# Reading an antibody interface with a rice HPt domain

Our starting design is an antibody Fv that sits across two helical stretches, and their adjoining loops, on the HPt domain of pseudo histidine-containing phosphotransfer protein 1 from Oryza sativa subsp. japonica.

Target: SPNFVEEVVTLFFKDSGRLMSNIEQALEKYPRDFNRWDTYMQQLKGSCSSIGASRMKNECMSFRDSCGQGNVEGCMRSFQKVKREHAVLRQKLESY

Starting design: VH: QVQLVQSGAEVKKPGASVKVSCKASGYSFTSYYIEWVRQAPRQGLEWMGEINVYLGTTRLNQKFKDRVTMTRDTSTSTVYMELSSLRSEDTAVYYCARDYKKIHMAYWGQGTLVTVSS VL: DIVMTQTPLSLSVTPGQPASISCRSSQSLVNDLGITYLYWYLHKPGQPPQLLIYEGSNRYSGVPDRFSGSGSGTDFTLKISRVEAEDVGVYYCMQPLEYPFTFGGGTKVEIK

A model of the two together, with the target as the first chain:
Amino acid sequence: SPNFVEEVVTLFFKDSGRLMSNIEQALEKYPRDFNRWDTYMQQLKGSCSSIGASRMKNECMSFRDSCGQGNVEGCMRSFQKVKREHAVLRQKLESY
Amino acid sequence: QVQLVQSGAEVKKPGASVKVSCKASGYSFTSYYIEWVRQAPRQGLEWMGEINVYLGTTRLNQKFKDRVTMTRDTSTSTVYMELSSLRSEDTAVYYCARDYKKIHMAYWGQGTLVTVSS
Amino acid sequence: DIVMTQTPLSLSVTPGQPASISCRSSQSLVNDLGITYLYWYLHKPGQPPQLLIYEGSNRYSGVPDRFSGSGSGTDFTLKISRVEAEDVGVYYCMQPLEYPFTFGGGTKVEIK
């Protein structure tokens, strides 16, 4: 398909937007449920890997490291960085 | 080494308030929640609530919601639990506790006896 | 609230003999990810509570191997294979699956 790349990027932003919303809700609804947070973030990290979004993937990995440590502050800071990298990536790909 | 050192014993009259402190050391203070648990004489353990030390937000046992306030001071690495409108049944030892990684309430303060008597 | 029911209320044990404590929850303590949210604590007089077992069966650091946890769903057991004098105190199960976190009523273990 001549539009294959555009279709993959569109599906990524739809999927990653949903996953990020799920994670944000889980942080509020299930405080200190690190196993649940980690499972949701693993899905988002996988999506980043699929399209080569390495900056965003690295922040997903940082979130997961903090989950393993039980570090609430680390999880919250890393999630904000994930959201920032997602927004930067969206802006770059939409301007193309 | 993780340490939680609580303020000393208190004697209060009914209707008063008490503010118990829990000073943390040996770790990144804002990284972890602090739990509060109490035990009245000849009673079991009772969870009172917790504070997200990073955000300052709390989740409280509804039994105490109107009477308990939990705060923190990041400059002194200290959390506080204040219980108001004290009753004789509030006589108890009050503990602060912290998780170890994902393991709940693994570190405990030494406890603070609060006695409420006429 | 999840109600945690412990039995027996007290045990009197000859030193060196086994002890077994039961905890039943009003709902499953296994979440949708398969994690068991059941903890065991020992509260000795004059000391803060100390963690023994986390997530159903895992011994916390420094806990002797004579302590073991088992069970799943709503029925859990703490076993002490050979009770020693230092094991005297009140044992509590606790669930951190749902707020409010709740403890069982406690089981007092004594040496006879």
């Amino acid at each position: 398909s001549p539009n294959f790349v555009e279709e993959v990027v569109t599906l990524f932003f739809k999927d990653s937007g949903r996953l990020m919303s799920n994670i944000e809700q889980a942080l509020e609804k299930y405080p200190r449920d690190f196993n649940r947070w980690d499972t949701y973030m693993q899905q988002l990290k996988g999506s980043c890997s699929s399209i080569g979004a390495s900056r965003m993937k690295n922040e997903c990995m940082s979130f997961r490291d903090s989950c393993g440590q039980g570090n609430v502050e680390g999880c919250m800071r890393s999630f904000q960085k994930v959201k920032r990298e997602h927004a930067v990536l969206r802006q770059k790909l939409e301007s193309y | 080494q993780v340490q939680l050192v609580q303020s000393g014993a208190e004697v209060k009259k009914p209707g008063a308030s008490v503010k118990v402190s829990c000073k943390a050391s040996g770790y990144s203070f804002t990284s972890y929640y602090i739990e509060w648990v109490r035990q009245a004489p000849r009673q079991g353990l009772e969870w009172m609530g917790e504070i997200n030390v990073y955000l300052g937000t709390t989740r409280l046992n509804q039994k105490f919601k109107d009477r308990v306030t939990m705060t923190r001071d990041t400059s002194t690495s200290t959390v506080y639990m204040e219980l108001s409108s004290l009753r004789s049944e509030d006589t108890a030892v009050y503990y602060c506790a912290r998780d170890y990684k994902k393991i709940h309430m693994a570190y405990w303060g030494q406890g603070t006896l609060v006695t409420v008597s006429s | 609230d999840i109600v945690m029911t412990q039995t027996p209320l007290s045990l009197s044990v000859t030193p060196g003999q086994p002890a077994s404590i039961s905890c039943r929850s009003s709902q499953s303590l296994v979440n949708d990810l398969g994690i068991t949210y059941l903890y065991w604590y020992l509260h000795k007089p004059g000391q803060p509570p100390q963690l023994l077992i986390y997530e159903g069966s895992n011994r916390y650091s420094g806990v002797p191997d004579r302590f073991s946890g088992s069970g799943s769903g709503t029925d859990f057991t703490l076993k002490i294979s050979r009770v020693e004098a230092e094991d005297v105190g009140v044992y509590y199960c606790m669930q951190p699956l749902e707020y409010p976190f709740t403890f069982g009523g406690g089981t007092k273990v004594e040496i006879k």

Every structure and binding verdict here comes from computation, not experiment. Numbering is sequential along each chain, not by an antibody scheme. Binder residues carry VH or VL; unlabelled residues are the target's.

Target R32 forms salt bridges with VH E35, VH E50 and VH D99, and lies against VH Y33 and VL F101. CDR-H1 hydrogen-bonds along Q69 to E73, while VH Y54 covers E73, M76 and R77. CDR-H3 reaches Q69, F34 and N35, and VL D32 pairs with R36.

Each candidate is built on the baseline, the best design so far.

## VL F101W

Would VL F101W make the binder better?

Result: Probably, yes, and it becomes the baseline. This CDR-L3 position still rests against R32, and the broader ring may suit arginine's flat, charged group. The hydrogen bond to R32 passes from VH H104 to VL Y99.

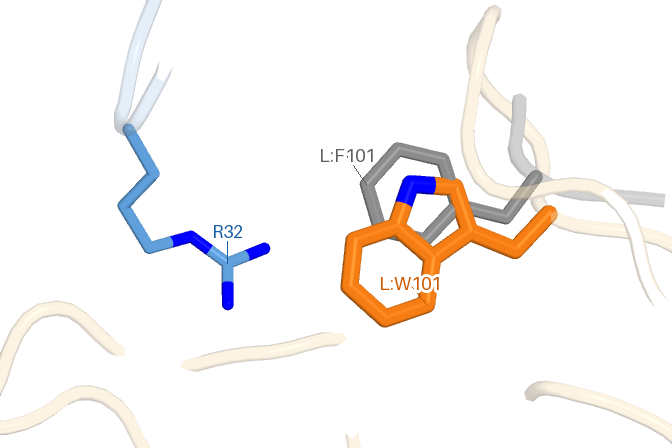
VL F101W beside target R32, with the old side chain gray, the new one orange and the target blue. In every panel, a dashed line is a polar contact in that particular model; a bond that most other predictions lack is treated as absent in the text.

## VL N31D/L33M

Is VL N31D/L33M something we'd regret ordering?

Result: Not really; predicted binding is unchanged, and the baseline stays. In CDR-L1, methionine lies against R36 as leucine does. Aspartate replaces a marginal contact with a negative charge near acidic D33, at no evident net cost.

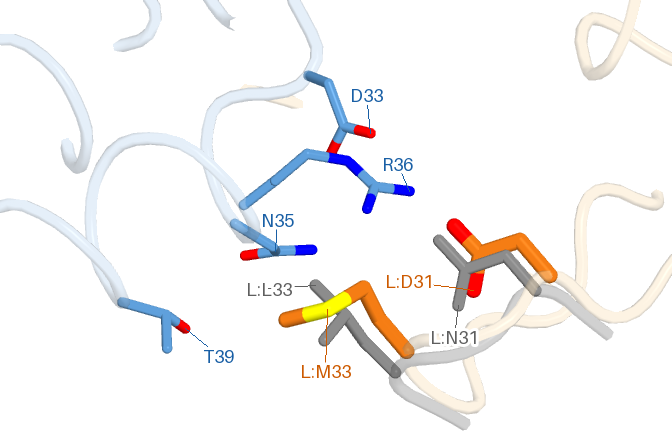
VL N31D/L33M near target D33, N35, R36 and T39.

## VH Y32S and VL I35S

How does VH Y32S with VL I35S compare with the baseline?

Result: Its predicted affinity falls short. VH Y32 hydrogen-bonds to the Q69 backbone and covers G70 and N71, whereas serine only grazes V72. VL S35 gives up most of the contact with N35. Both serines seem too short to replace what they remove.

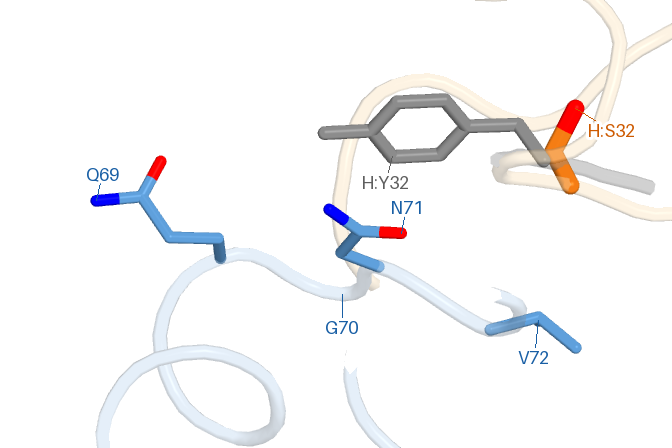
VH Y32S near target Q69, G70, N71 and V72.

## VH S31R/N52I/Y54W and VL Y37H

Does binding get worse or better with VH S31R/N52I/Y54W and VL Y37H?

Result: Far worse, the prediction says. VH R31 trades a hydrogen bond to N71 for one to Q69, VH W54 keeps tyrosine's partners, and VH I52 and VL H37 contribute little contact. VH Y32 loses its bond to Q69 and VH L55 leaves M76, so added bulk may be displacing neighbours.

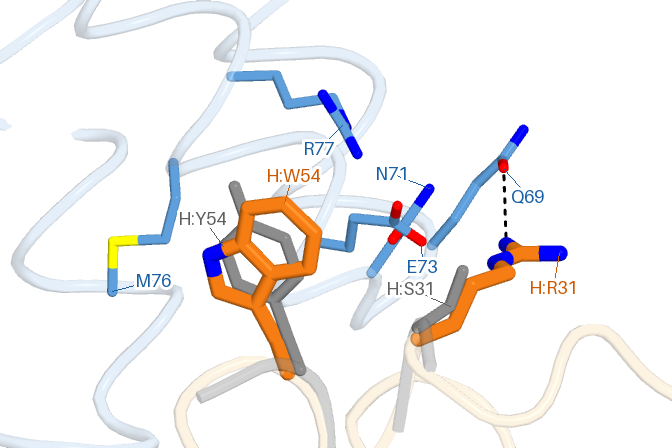
VH S31R/Y54W with target Q69, N71, E73, M76 and R77.

## VH T30N/Y33W

Would VH T30N/Y33W improve the binder?

Result: Probably not; it looks worse. Tryptophan adds P31 and F34 to tyrosine's partners, R32 and V72. But VH N30 loses threonine's hydrogen bond to E73, and VH Y32 slips off G70 and N71. The losses along CDR-H1 apparently outweigh the extra packing.

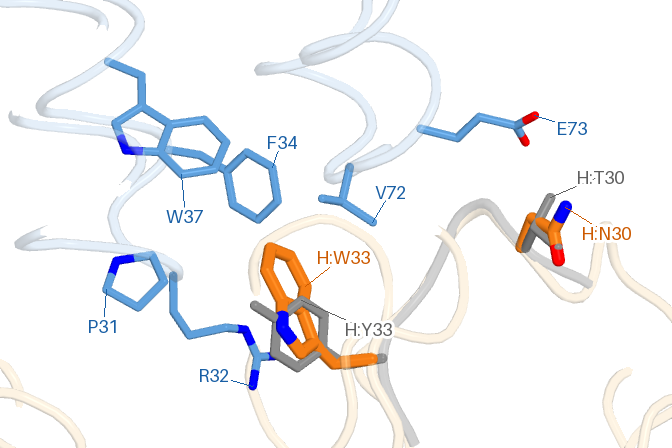
VH T30N/Y33W among target P31, R32, F34, V72 and E73.

## VL L33W

Would we regret ordering VL L33W?

Result: Probably; predicted binding looks worse, though with some doubt. Tryptophan keeps leucine's contact with R36 and adds a hydrogen bond to T39. Accommodating it may be costly, since the salt bridge from VL D32 to R36 and the bond from VH K102 to N35 both disappear.

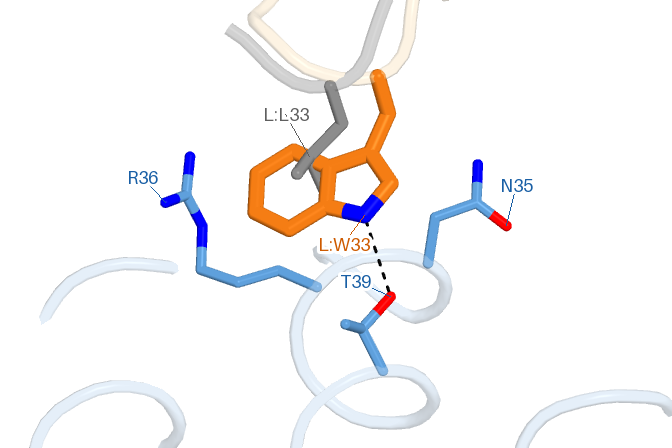
VL L33W beside target N35, R36 and T39.

## VH K101V

How does VH K101V measure up to the baseline?

Result: It falls far short in predicted affinity. The CDR-H3 lysine lies against Q69; with valine, the complex has no reliable arrangement. A short, branched side chain might lose that reach or reshape the loop, but there are no dependable contacts to tell us.

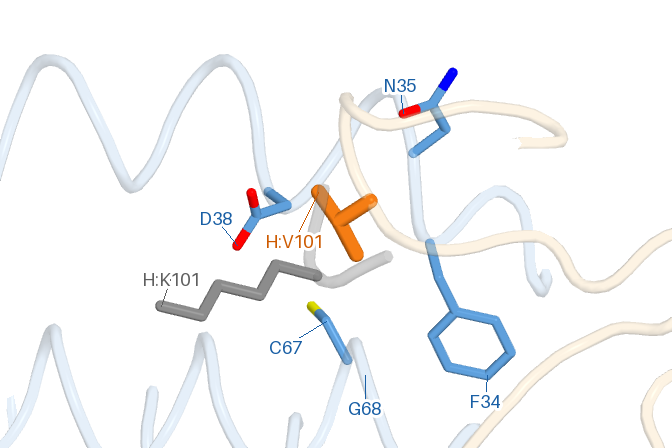
VH K101V, with the old binder laid onto the new pose, near target F34, N35, D38, C67 and G68.

## VH Y54F/K101G and VL I35Y/Y99L

Which way does binding move with VH Y54F/K101G and VL I35Y/Y99L?

Result: It is expected to get far worse. VH F54 loses R77, VH G101 only brushes Q69, and VL L99 abandons P31 and R32. VH K102 also releases F34 and N35. A new hydrogen bond from VL Y35 to T39 seems too little compensation.

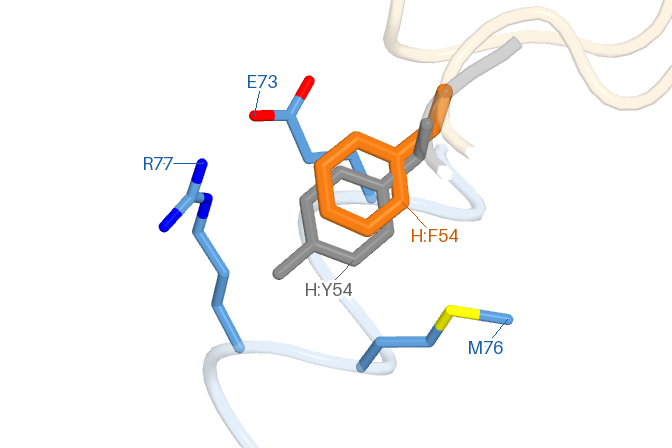
VH Y54F against target E73, M76 and R77.

## VH Y54E and VL I35T/Y99L/W101D

Would VH Y54E with VL I35T/Y99L/W101D make a better binder?

Result: Probably not; it looks far worse. The Fv cannot be placed with confidence. Three rings that cover E73, M76, R77, P31 and R32 go at once, along with the isoleucine against N35. Lost packing is plausible, but we cannot blame one mutation.

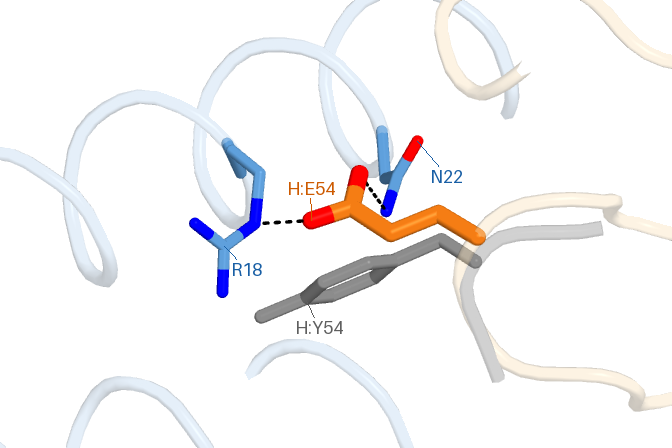
VH Y54E, with the old binder laid onto the new pose, near target R18 and N22.

## VH N52L and VL L33M/I35L/T36I

Is VH N52L with VL L33M/I35L/T36I an order we'd regret?

Result: No, it improves predicted binding, and all four mutations enter the baseline. In CDR-H2, VH L52 settles onto V72 and M76, which asparagine only skims. VL M33 keeps R36, VL L35 eases off N35, and VL I36 makes no lasting contact. Leucine on a hydrophobic patch is the likeliest explanation, though it is not tested alone.

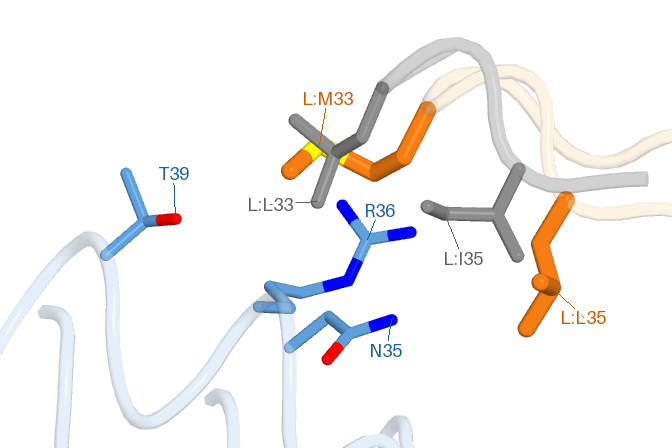
VL L33M/I35L near target N35, R36 and T39.

## VH Y54F/K101G

How does VH Y54F/K101G compare with the baseline?

Result: It falls short in modelled affinity. Phenylalanine keeps tyrosine's partners, but glycine has no side chain to lay against Q69. VH S31 and VH Y32 also lose hydrogen bonds, suggesting that the disturbance spreads to CDR-H1.

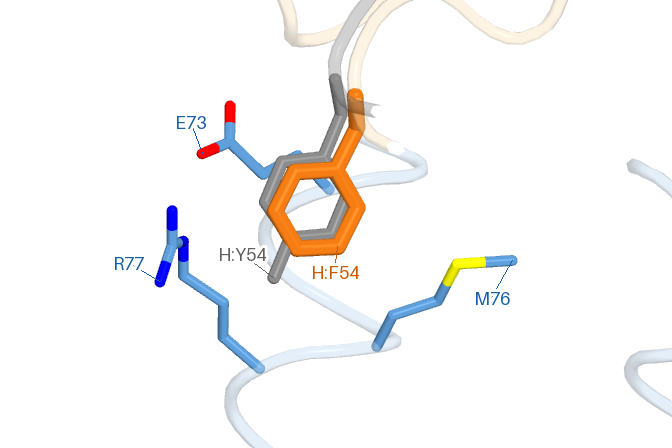
VH Y54F beside target E73, M76 and R77.

## VL Y37N

Does VL Y37N make binding worse or better?

Result: Most likely neither, by the prediction, so we keep tyrosine. In the baseline it only grazes D33, and asparagine makes no stable contact, so there seems little to lose.

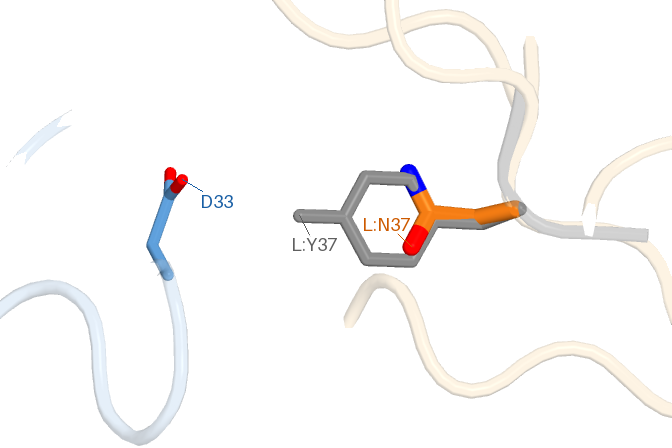
VL Y37N near target D33.

## VH M105L and VL N31D

Would VH M105L with VL N31D make the binder better?

Result: Probably not; it looks unchanged, and the baseline stands. VL D31 turns a glancing contact into a salt bridge with R36 but sits near D33, so attraction and repulsion may cancel. VH position 105 has no lasting target contact either way.

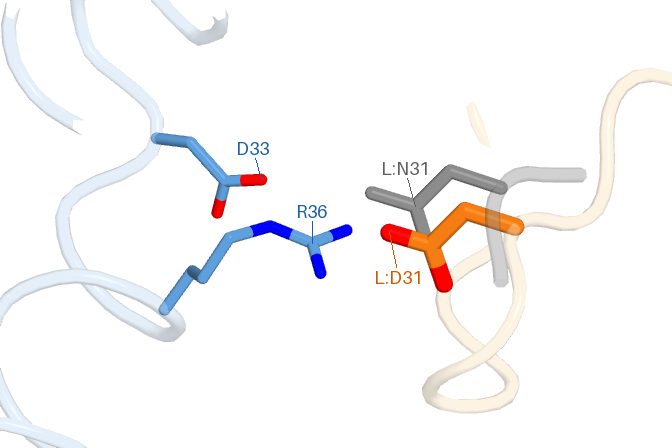
VL N31D with target D33 and R36.

## VH E35Y

Is VH E35Y something we'd regret ordering?

Result: Not really; computed binding is about the same, and glutamate stays. Tyrosine hardly reaches R32, and the salt bridges from both VH E35 and VH D99 vanish. The contacts do not explain why this costs so little.

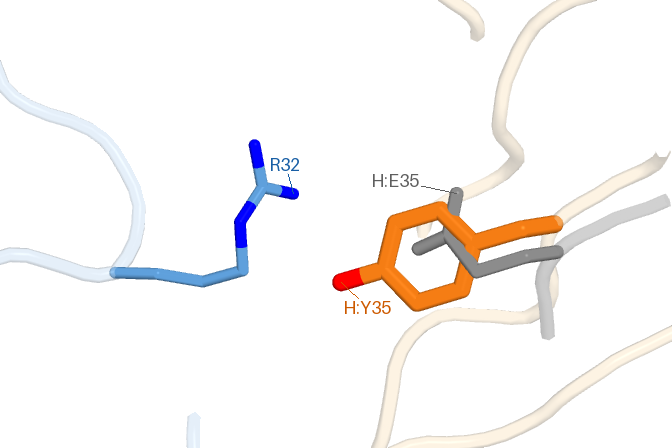
VH E35Y beside target R32.

## VH L52N and VL N31D/M33N/Y37N

Where does VH L52N with VL N31D/M33N/Y37N stand against the baseline?

Result: Its predicted affinity is lower. VH N52 withdraws from V72 and M76, and VL N33 exchanges packing against R36 for a hydrogen bond to D33. The other two mutations remove only faint contacts, so the lost nonpolar side chains are the likelier cause.

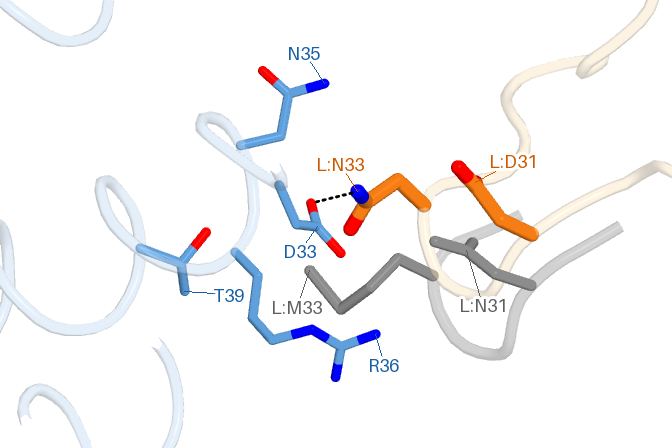
VL N31D/M33N near target D33, N35, R36 and T39.

## VH V53P/M105L

Is binding worse or better with VH V53P/M105L?

Result: Slightly better in the prediction, and both mutations join the baseline. Neither position holds the target before or after, so contacts do not explain the gain. Proline might steady CDR-H2, but that is conjecture.

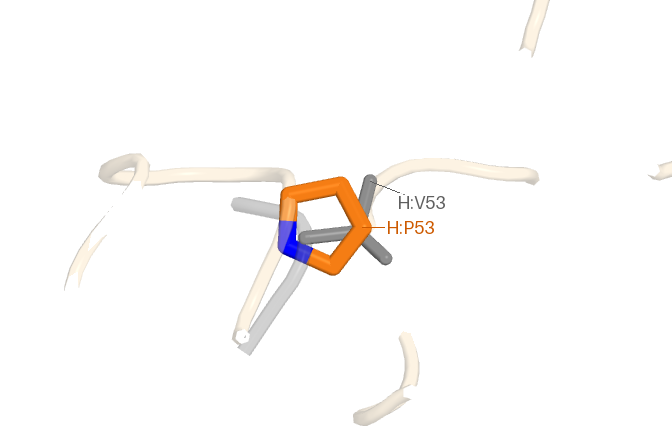
VH V53P, with no target residue close enough to draw.

## VH L52N/H104R/L105M and VL M33N

Would VH L52N/H104R/L105M with VL M33N improve the binder?

Result: Probably not; it looks far worse. The asparagines again surrender packing against V72, M76 and R36, while VH M105 stays off the target. VH R104 bonds to the R32 backbone but puts positive charge beside that arginine, where histidine simply rests against it. Repulsion may deepen the loss.

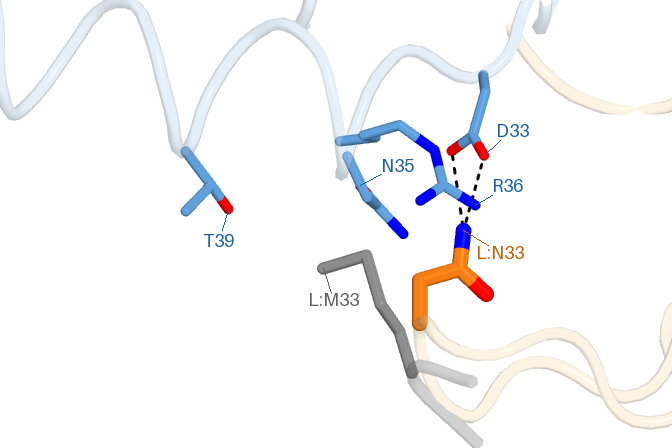
VL M33N near target D33, N35, R36 and T39.

## VL M33L

Would we regret an order for VL M33L?

Result: Not really; expected binding is unchanged, and methionine stays. Both side chains lie along R36, suggesting that either medium-sized nonpolar residue serves here.

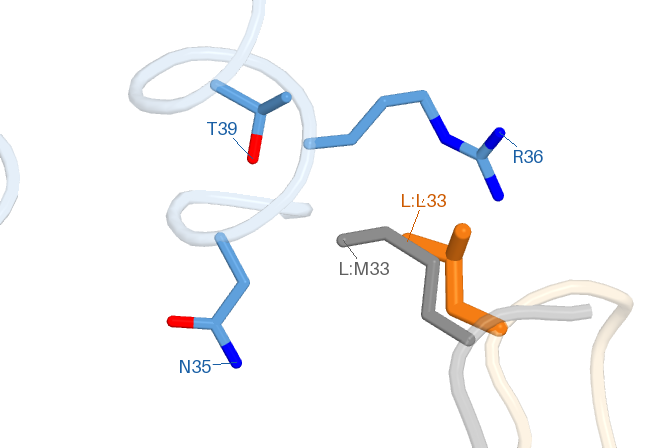
VL M33L beside target N35, R36 and T39.

## VH R59E and VL Y99E

How does VH R59E with VL Y99E compare with the baseline?

Result: It falls far below in predicted affinity. Both original residues lean on P31, and neither glutamate does. VL E99 replaces tyrosine's hydrogen bond to R32 with a salt bridge, while VH D99 loses its own. Uncovering P31 and adding acid to an already acidic pocket may both hurt.

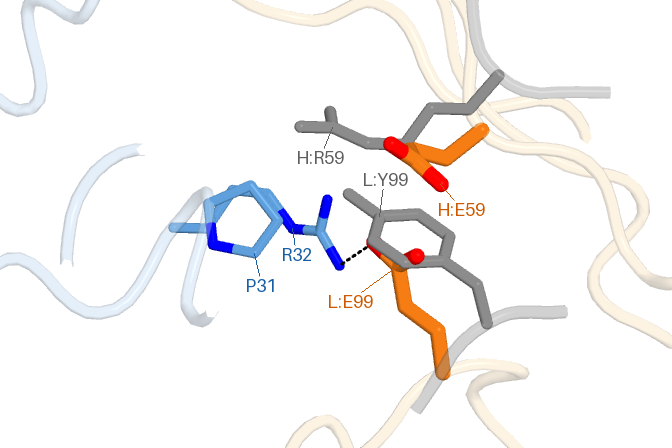
VH R59E and VL Y99E with target P31 and R32.

## The design and its target

The best design carries VH N52L/V53P/M105L and VL L33M/I35L/T36I/F101W. It is predicted to bind far better than the start, with a confidently modelled interface.

Its sequence: VH: QVQLVQSGAEVKKPGASVKVSCKASGYSFTSYYIEWVRQAPRQGLEWMGEILPYLGTTRLNQKFKDRVTMTRDTSTSTVYMELSSLRSEDTAVYYCARDYKKIHLAYWGQGTLVTVSS VL: DIVMTQTPLSLSVTPGQPASISCRSSQSLVNDMGLIYLYWYLHKPGQPPQLLIYEGSNRYSGVPDRFSGSGSGTDFTLKISRVEAEDVGVYYCMQPLEYPWTFGGGTKVEIK

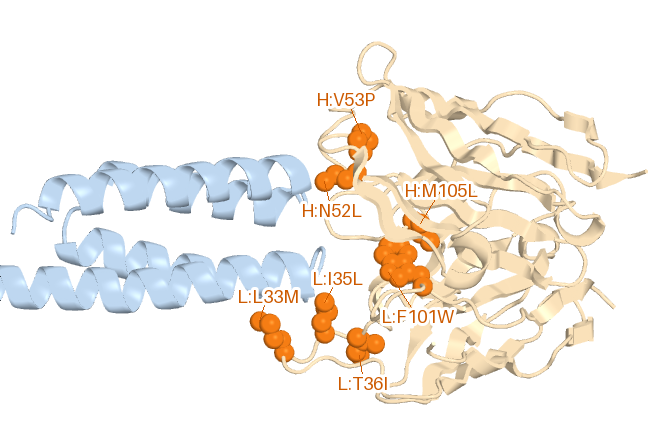
The whole final complex, target pale blue and binder pale orange, with side chains that differ from the start as orange spheres.

So what does this target want? Around P31 and R32, the predictions favor aromatic side chains at VL W101, VL Y99 and VH Y33, supported by VH R59 and VH H104. Acids pair with R32, although VH E35 appears replaceable by tyrosine.

Along Q69 to R77, they favor the hydrogen bonds of VH T30, VH S31 and VH Y32, leucine at VH 52 against V72 and M76, a ring at VH 54, and lysine at VH 101. Near N35 and R36, they favor keeping VH K102 and VL D32, with leucine or methionine at VL 33.

They argue against shortening VH K101 and, less surely, against tryptophan at VL 33. Candidates with several mutations also caution against stripping aromatic rings, placing positive charge beside R32, or trading nonpolar packing for an extra polar bond.